# Editing a nanobody against an archaeal RelE/ParE family toxin

The target is a type II toxin-antitoxin system RelE/ParE family toxin from Archaea.

Target sequence: MIFPIDLLRAARKELNKLDRKNAENILNHLAEIKLDPFRPRPGMNIDKVEGNRKPPAYRLRIGRLRIEYLVIEDEGKIVVFRIFMKKRSSDCR

Starting nanobody, numbered sequentially along the chain: QVQLVESGGGLVQAGGSLRLSCAASGSTSGIPAMGWYRQAPGKQRELVAAILSSGSIHYADSVKGRFTLSRDNAKNTVYLQMNSLKPEDTAVYYCNVFKRDDYWGQGTQVTVSS

Folding the sequences together gives this model.
């Protein structure tokens, strides 16, 4: 089963700020998420976001890019609520 | 904005073949996924086959080996060759394009009689 994607306003705004190459890369990965939004697999680095969220949130990692989304199974859709770049210096130095 | 034009549906005997086509127009550069879905009466719309921008093609288990999806990038068109058709393949077939949003065709009826 495949789920349509709903990019929330904040996520869409962040996607529009990225250069074309990064934006296309995100959209290509979201096409893969539509096939299976839960299972990590080669090229699809998916984690469950920590916390007591209901429903739980997931994170797709693409290099320093992070895409966070919910899977609303009873509506059969994926809601992307956050797109951001992990800071390069977050490791320290 | 993406507009989709579908063709190729119809009535066919079990064991027969049909070829569906879907041409995308409008803002068609960099399309992440194109493909076909189907919906039979009383059932949810289900994936039949999709081709990703990487060139990867994915099929539903129920059609694997019988259906072949192909793409003409110059025309932004996908084709679904449906062979060895079964009555269970009877459905409305929808073309789909994913580009930031999902775009859908009007649907084309495929009816497979036994």
């Amino acid at each position: 089963m495949i789920f349509p994607i709903d990019l929330l306003r904040a996520a869409r705004k962040e996607l529009n700020k990225l250069d074309r190459k990064n934006a296309e890369n995100i959209l290509n990965h979201l096409a893969e998420i539509k096939l299976d939004p839960f299972r990590p697999r080669p090229g699809m680095n998916i984690d469950k976001v920590e916390g007591n969220r209901k429903p739980p949130a997931y994170r797709l990692r693409i290099g320093r890019l992070r895409i966070e989304y919910l899977v609303i199974e009873d509506e059969g859709k994926i809601v992307v609520f956050r797109i951001f770049m992990k800071k390069r210096s977050s490791d320290c130095r | 904005q993406v507009q989709l034009v579908e063709s190729g549906g119809g009535l066919v005997q079990a064991g027969g073949s049909l070829r569906l086509s879907c041409a995308a127009s409008g803002s068609t550069s960099g399309i992440p996924a194109m493909g076909w879905y189907r919906q039979a009466p009383g059932k949810q719309r289900e994936l039949v086959a999709a081709i990703l921008s990487s060139g990867s093609i994915h099929y539903a288990d129920s059609v694997k080996g019988r259906f072949t999806l192909s793409r003409d990038n110059a025309k932004n068109t996908v084709y679904l060759q449906m062979n060895s058709l079964k009555p269970e393949d009877t459905a409305v077939y929808y073309c789909n394009v994913f580009k930031r949003d999902d775009y859908w065709g009007q649907g084309t009826q495929v009816t497979v009689s036994s």

Every structure and binding outcome here comes from prediction, and none has been measured.

## Round 1: Ser29 to Phe

Ser29, in the nanobody's CDR1, has no steady contact with the target. With Phe in its place, the predicted interface is less stable.

The ring only grazes the target's Glu24, while the nanobody's Leu52 picks up a contact with target Ala31. A large hydrophobic group probably gains little beside a charged residue. The starting design stays.

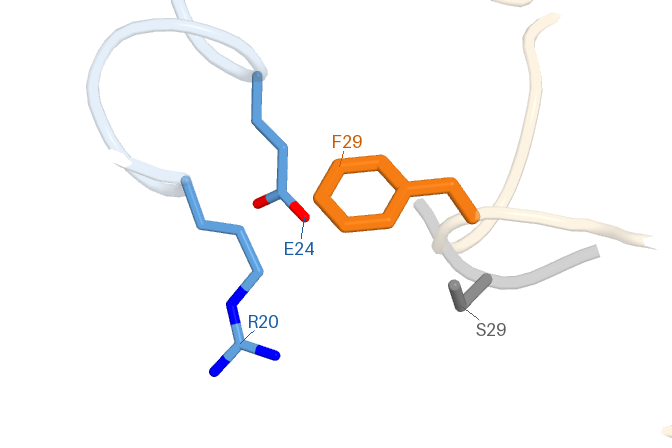
Ser29 to Phe near target Arg20 and Glu24, with the old side chain in gray, the new one in orange and target residues in blue. Here and below, any dashes link polar atoms that lie close in one sampled model; the text counts only contacts that most of the models share.

## Round 2: Asp102 to Ser

Asp102, in CDR3, rests against the target's Pro4 and forms a salt bridge with its Lys34. The Ser variant is predicted to bind far more weakly than the best design so far.

It has no convincing placement on the target. Ser is short and neutral, so the lost charge pairing is the likely cause. Asp102 stays.

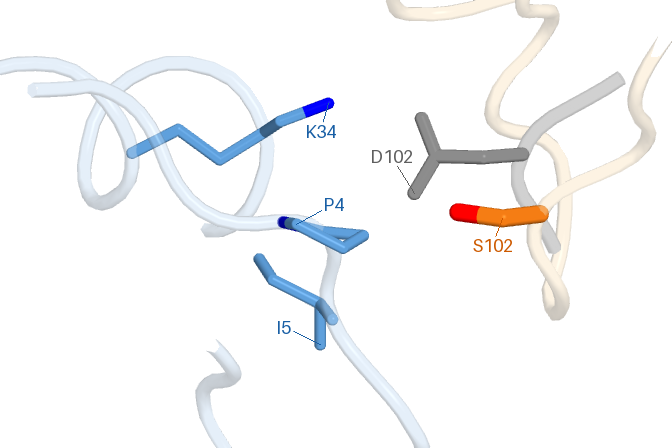
Asp102 to Ser, with target Pro4, Ile5 and Lys34.

## Round 3: Arg100 to Gly

Arg100, also in CDR3, lies against the target's Leu15 and Leu27 and hydrogen bonds to its Asn16. In the prediction, the Gly variant is hard to tell apart from the best design so far.

Gly only brushes target Leu7, Arg12 and Leu27, and the nanobody's Phe98 loses touch with Leu27. The contacts don't explain why so little changes, though immobilizing a flexible Arg may cost about what it earns. The edit is not kept.

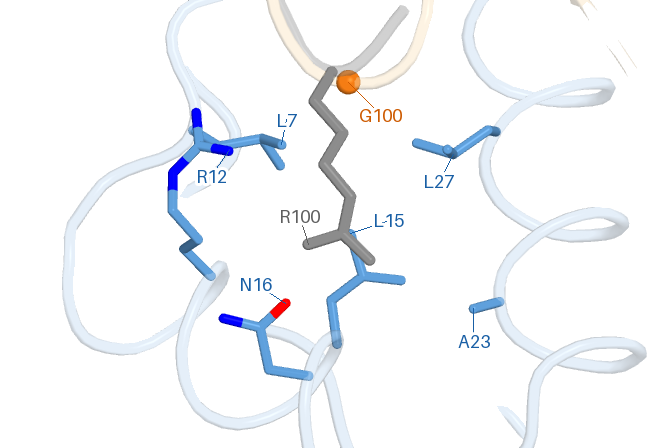
Arg100 to Gly, with target Leu7, Arg12, Leu15, Asn16, Ala23 and Leu27.

## Round 4: Ser29 to Pro

This edit puts Pro in place of CDR1's Ser29, which has no lasting partner on the target. Predicted affinity sinks far below that of the best design so far.

The complex has no reliable modelled arrangement, and no lost Ser contact accounts for that. Pro restricts the backbone and removes an amide hydrogen, so it may distort the loop. Ser29 stays.

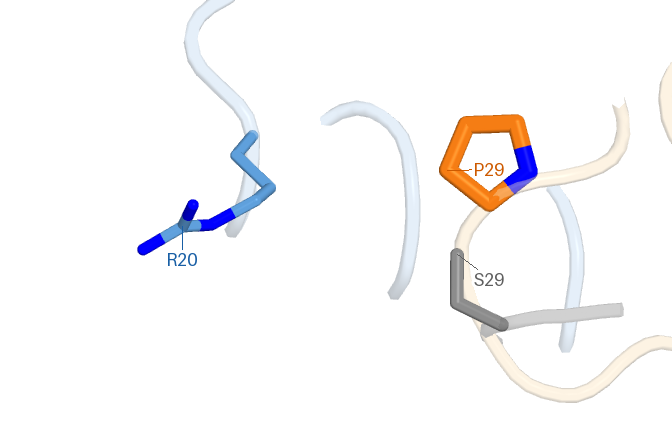
Ser29 to Pro, with target Arg20.

## Round 5: Phe98 to Gln

Phe98, in CDR3, nestles among the target's Ile5, Leu27, Leu30, Ala31 and Lys34. Given Gln here, the variant is expected to fall short of the best design so far.

Its position on the target becomes uncertain. This patch, where a strand meets a helix, is mostly hydrophobic, and a polar amide is probably a poor substitute for a broad nonpolar ring. Phe98 stays.

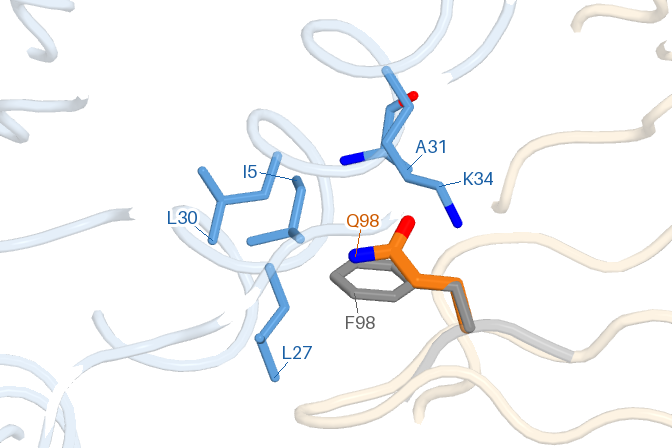
Phe98 to Gln, with target Ile5, Leu27, Leu30, Ala31 and Lys34.

## Round 6: Leu52 to Asp

Leu52, in CDR2, leans on the target's Glu32. Per the model, changing it to Asp severely impairs recognition of the target.

No dependable binding geometry emerges. The likely problem is the loss of a nonpolar surface against the helix, perhaps made worse by placing a negative charge beside Glu32. Leu52 stays.

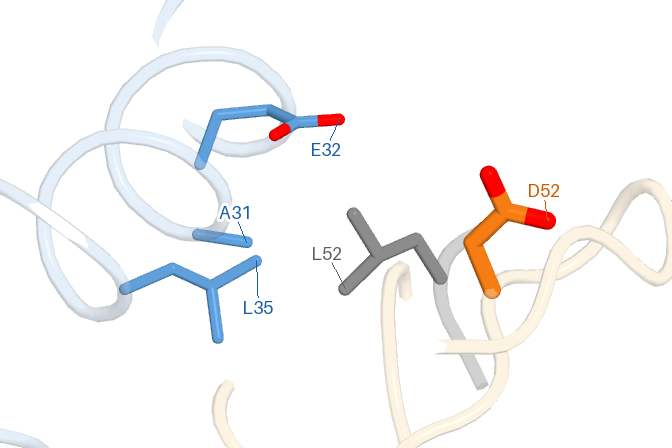
Leu52 to Asp, with the variant laid onto the earlier design's pose beside target Ala31, Glu32 and Leu35.

## Round 7: Ala33 to Met

Ala33, in CDR1, only just reaches the target's Ala31. With Met here, the modelled interface is more stable.

Met packs against target Ala31 and Leu35. The nanobody's Leu52 also gains Leu35, although its Phe98 loses Leu27. A longer, flexible hydrophobic side chain probably fills space along the helix that Ala leaves empty. Met33 is carried forward.

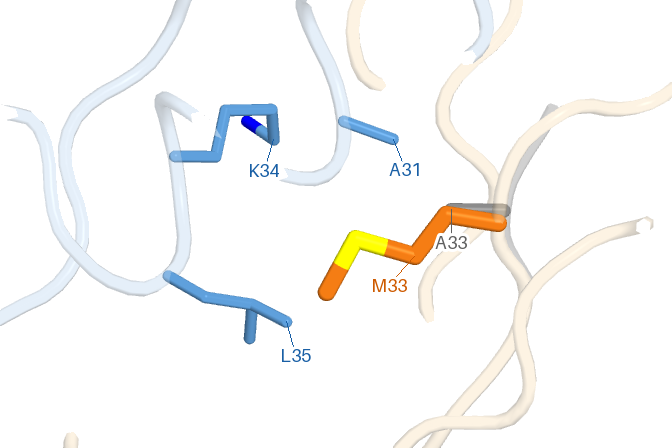
Ala33 to Met, with target Ala31, Lys34 and Leu35.

## Round 8: His58 to Asn

His58, in CDR2, sits against the target's Leu35. The Asn variant and the best design so far, which now includes Met33, are predicted to bind about equally.

Asn keeps the Leu35 contact. Its flat, polar amide resembles part of the His ring, which may be all this spot needs. With no gain, His58 stays.

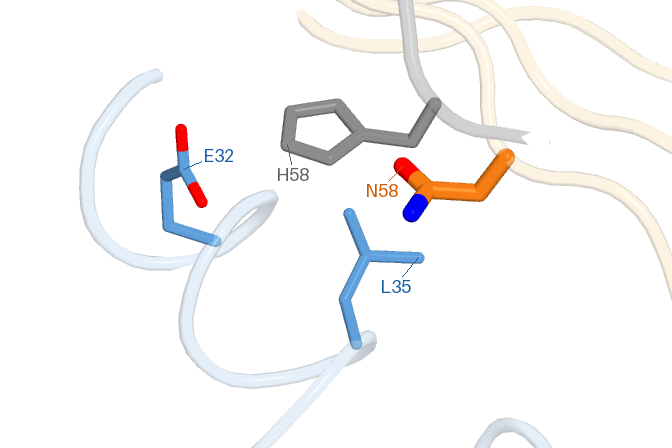
His58 to Asn, with target Glu32 and Leu35.

## Round 9: Leu52 to Lys

CDR2's Leu52 now touches both Glu32 and Leu35 on the target. The prediction flags the Lys variant as far looser than the best design so far.

Lys does form a salt bridge with Glu32, and the nanobody's Phe98 regains Leu27, but the packing Leu52 provided is gone. Since both charges fare badly here, nonpolar contact seems to matter more than charge pairing. Exposed salt bridges often earn little because water competes for both partners. Leu52 stays.

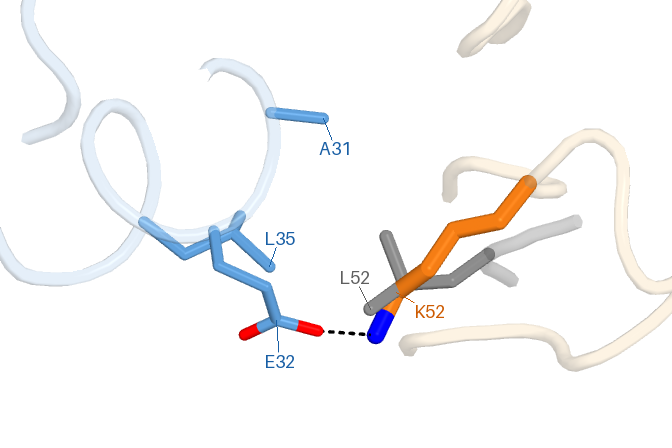
Leu52 to Lys, with target Ala31, Glu32 and Leu35.

## Round 10: Asn96 to His

Asn96, at the base of CDR3, makes no consistent contact with the target. With His here, predicted affinity rises above that of the best design so far.

His only skims the target's Lys34. Elsewhere, the nanobody's Arg45 and Trp104 gain contact with target Ile2, while its Leu47 loses Ile2 and its Met33 loses Leu35. The larger ring may subtly reseat the nanobody, but these trades give no clear explanation. His96 is carried forward alongside Met33.

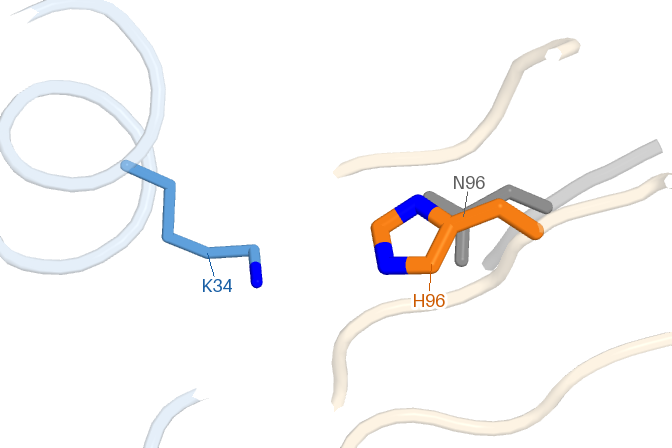
Asn96 to His, with target Lys34.

## Round 11: Phe98 to Val

In the updated design, CDR3's Phe98 contacts the target's Ile5, Leu27, Leu30, Ala31 and Lys34. Given Val, the variant is expected to fall far short of the best design so far.

The prediction cannot place it with confidence. Val is hydrophobic but short and branched, which suggests that the patch needs reach and surface area as well as nonpolar chemistry. Phe98 stays.

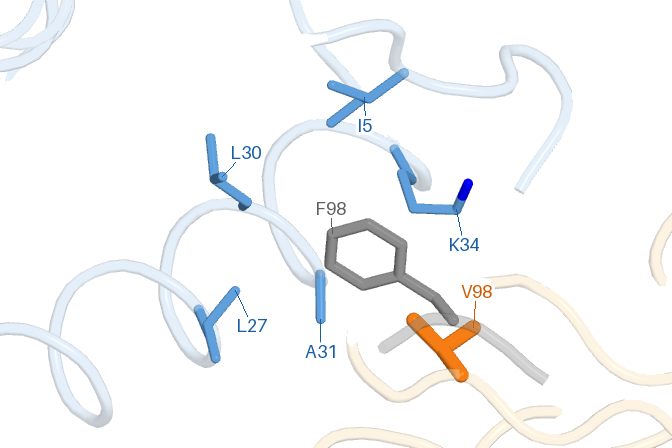
Phe98 to Val, with target Ile5, Leu27, Leu30, Ala31 and Lys34.

## Round 12: Phe98 to Gly

This edit swaps Phe98, in the same patch between the target's Ile5 and its helix, for Gly. Per the model, recognition of the target suffers badly.

Again there is no trustworthy bound structure. Gly leaves nothing to cover the hydrophobic surface and may also loosen CDR3. The edit is dropped.

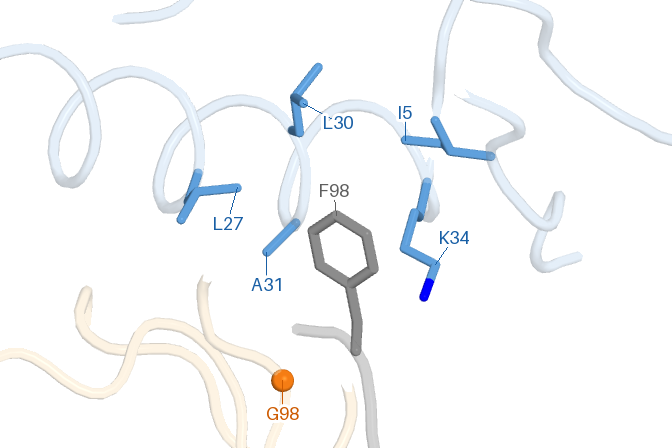
Phe98 to Gly, with target Ile5, Leu27, Leu30, Ala31 and Lys34.

## Round 13: Ser29 to Gln

In the current design, CDR1's Ser29 lightly touches the target's Arg20. With Gln, the predicted interface is about as stable as before.

Gln makes the same glancing contact. This position seems to lie at the rim, where a flexible polar side chain can stay in water without Phe's hydrophobic bulk or Pro's backbone constraint. Ser29 stays.

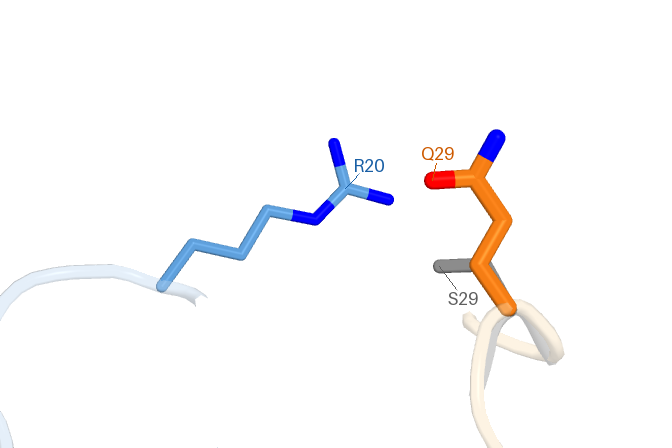
Ser29 to Gln, with target Arg20.

## Round 14: Phe98 to Glu

Here Glu replaces Phe98, whose ring meets the target's Lys34 as well as Ile5, Leu27, Leu30 and Ala31. The variant is predicted to bind far more weakly than the best design so far.

It finds no well-defined place on the target. Any attraction to Lys34 is probably outweighed by losing the ring and forcing a charge among nonpolar residues. Phe98 stays.

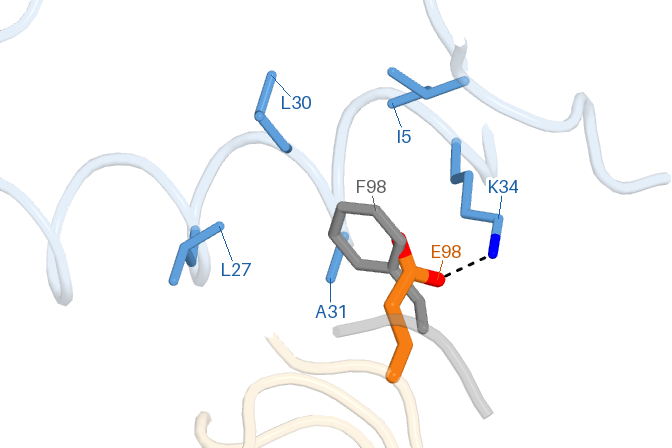
Phe98 to Glu, with target Ile5, Leu27, Leu30, Ala31 and Lys34.

## Round 15: Pro32 to Phe

Pro32, in CDR1, rests on the target's Leu27. The Phe variant comes out of the prediction looser than the best design so far.

Phe keeps Leu27 and extends to target Glu24 and Asn28, so broader contact is no guarantee of a gain. The ring may crowd those polar residues, or the loop may miss Pro's rigidity. Pro32 stays.

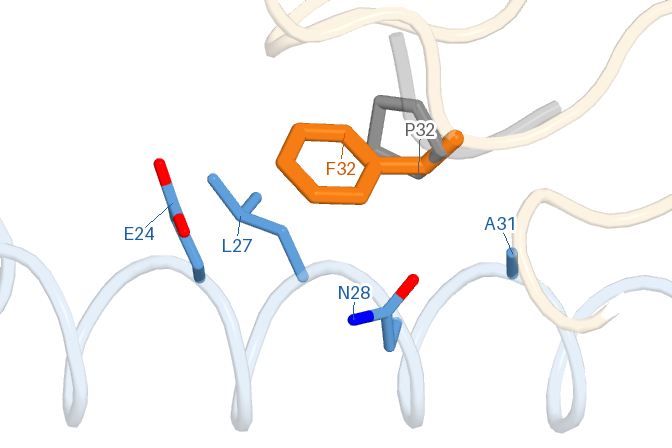
Pro32 to Phe, with target Glu24, Leu27, Asn28 and Ala31.

## Round 16: His58 to Ile

CDR2's His58 still lies against the target's Leu35. With Ile here, predicted affinity drops below that of the best design so far.

Ile also contacts Leu35, while the nanobody's Arg45 and Trp104 lose target Ile2. These contacts don't settle the cause. Given that Asn is tolerated, the spot may suit a flat, polar side chain better than a branched hydrophobic one. His58 stays.

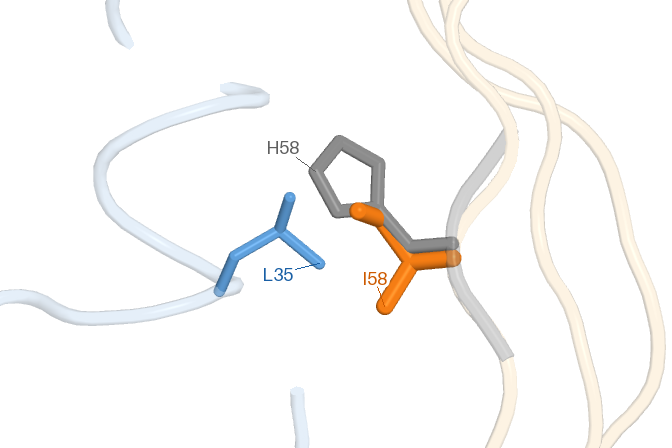
His58 to Ile, with target Leu35.

## Round 17: Met33 to Asp

CDR1's Met33 now packs against the target's Ala31 and Lys34. Given Asp, the variant is expected to bind far less well than the best design so far.

Its docking is left unresolved. Asp probably lacks the reach and nonpolar surface that let Met improve on Ala, and having Lys34 nearby does not appear to offset the cost of burying a charge. Met33 stays.

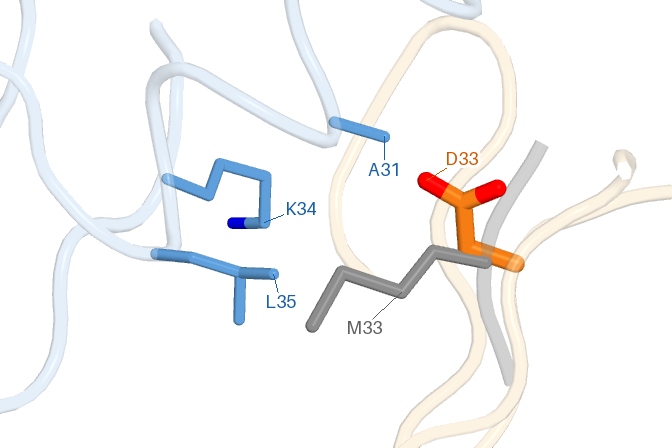
Met33 to Asp, with the variant laid onto the earlier design's pose beside target Ala31, Lys34 and Leu35.

## Round 18: Asp102 to Glu

CDR3's Asp102 now touches the target's Pro4, hydrogen bonds to the backbone of its Ile5 and forms a salt bridge with its Lys34. Per the model, Glu enhances recognition of the target.

Glu keeps all of these interactions. Contact with target Ile2 passes from the nanobody's Tyr37, Arg45 and Trp104 to its Leu47. Unlike Ser, Glu preserves the charge, and its extra length may let it reach the same partners with less strain. Glu102 is carried forward.

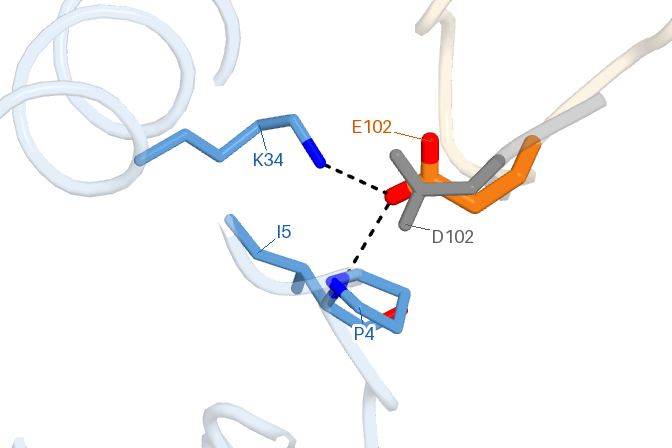
Asp102 to Glu, with target Pro4, Ile5 and Lys34.

## The final design

The best design overall combines Ala33 to Met, Asn96 to His and Asp102 to Glu. Its interface is confidently modelled, and it is predicted to bind far better than the starting nanobody.

Final sequence: QVQLVESGGGLVQAGGSLRLSCAASGSTSGIPMMGWYRQAPGKQRELVAAILSSGSIHYADSVKGRFTLSRDNAKNTVYLQMNSLKPEDTAVYYCHVFKRDEYWGQGTQVTVSS

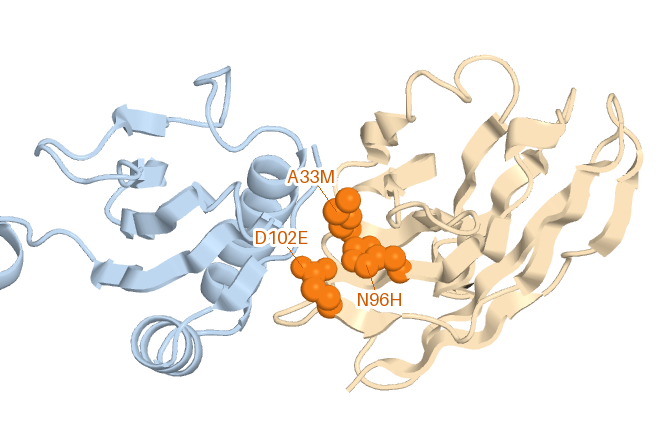
The whole final complex, with the target in pale blue, the nanobody in pale orange and the side chains that differ from the start as orange spheres.

## What this target wants from a binder

The predictions favor a large hydrophobic anchor with an acidic residue nearby. The nanobody's Phe98 covers the patch around target Ile5, Leu27, Leu30 and Ala31, and every smaller, polar or charged replacement tried does worse. Binder position 102 favors a carboxylate, Glu over Asp, that reaches target Lys34 and the Ile5 backbone.

Along the target's helix, the predictions favor nonpolar side chains on the binder: compact Pro32 against Leu27, long Met33 against Lys34, and Leu52 against Glu32 and Leu35. His is preferred to Asn at binder position 96, for unclear reasons.

There is more freedom at binder position 58, which accepts His or Asn, at 29, which accepts Ser or Gln, and at 100, which tolerates even Gly. The binder's Ser53 hydrogen bonds to target Asn28 and its Asp101 pairs with target Arg12, but neither was edited, so their importance is untested.

The predictions argue against Phe or Pro at binder position 29, Phe at 32, Ile at 58 and losing the charge at 102. They also strongly disfavor trading the hydrophobic side chains at 33, 52 or 98 for charged ones, even when an opposite charge sits close by on the target.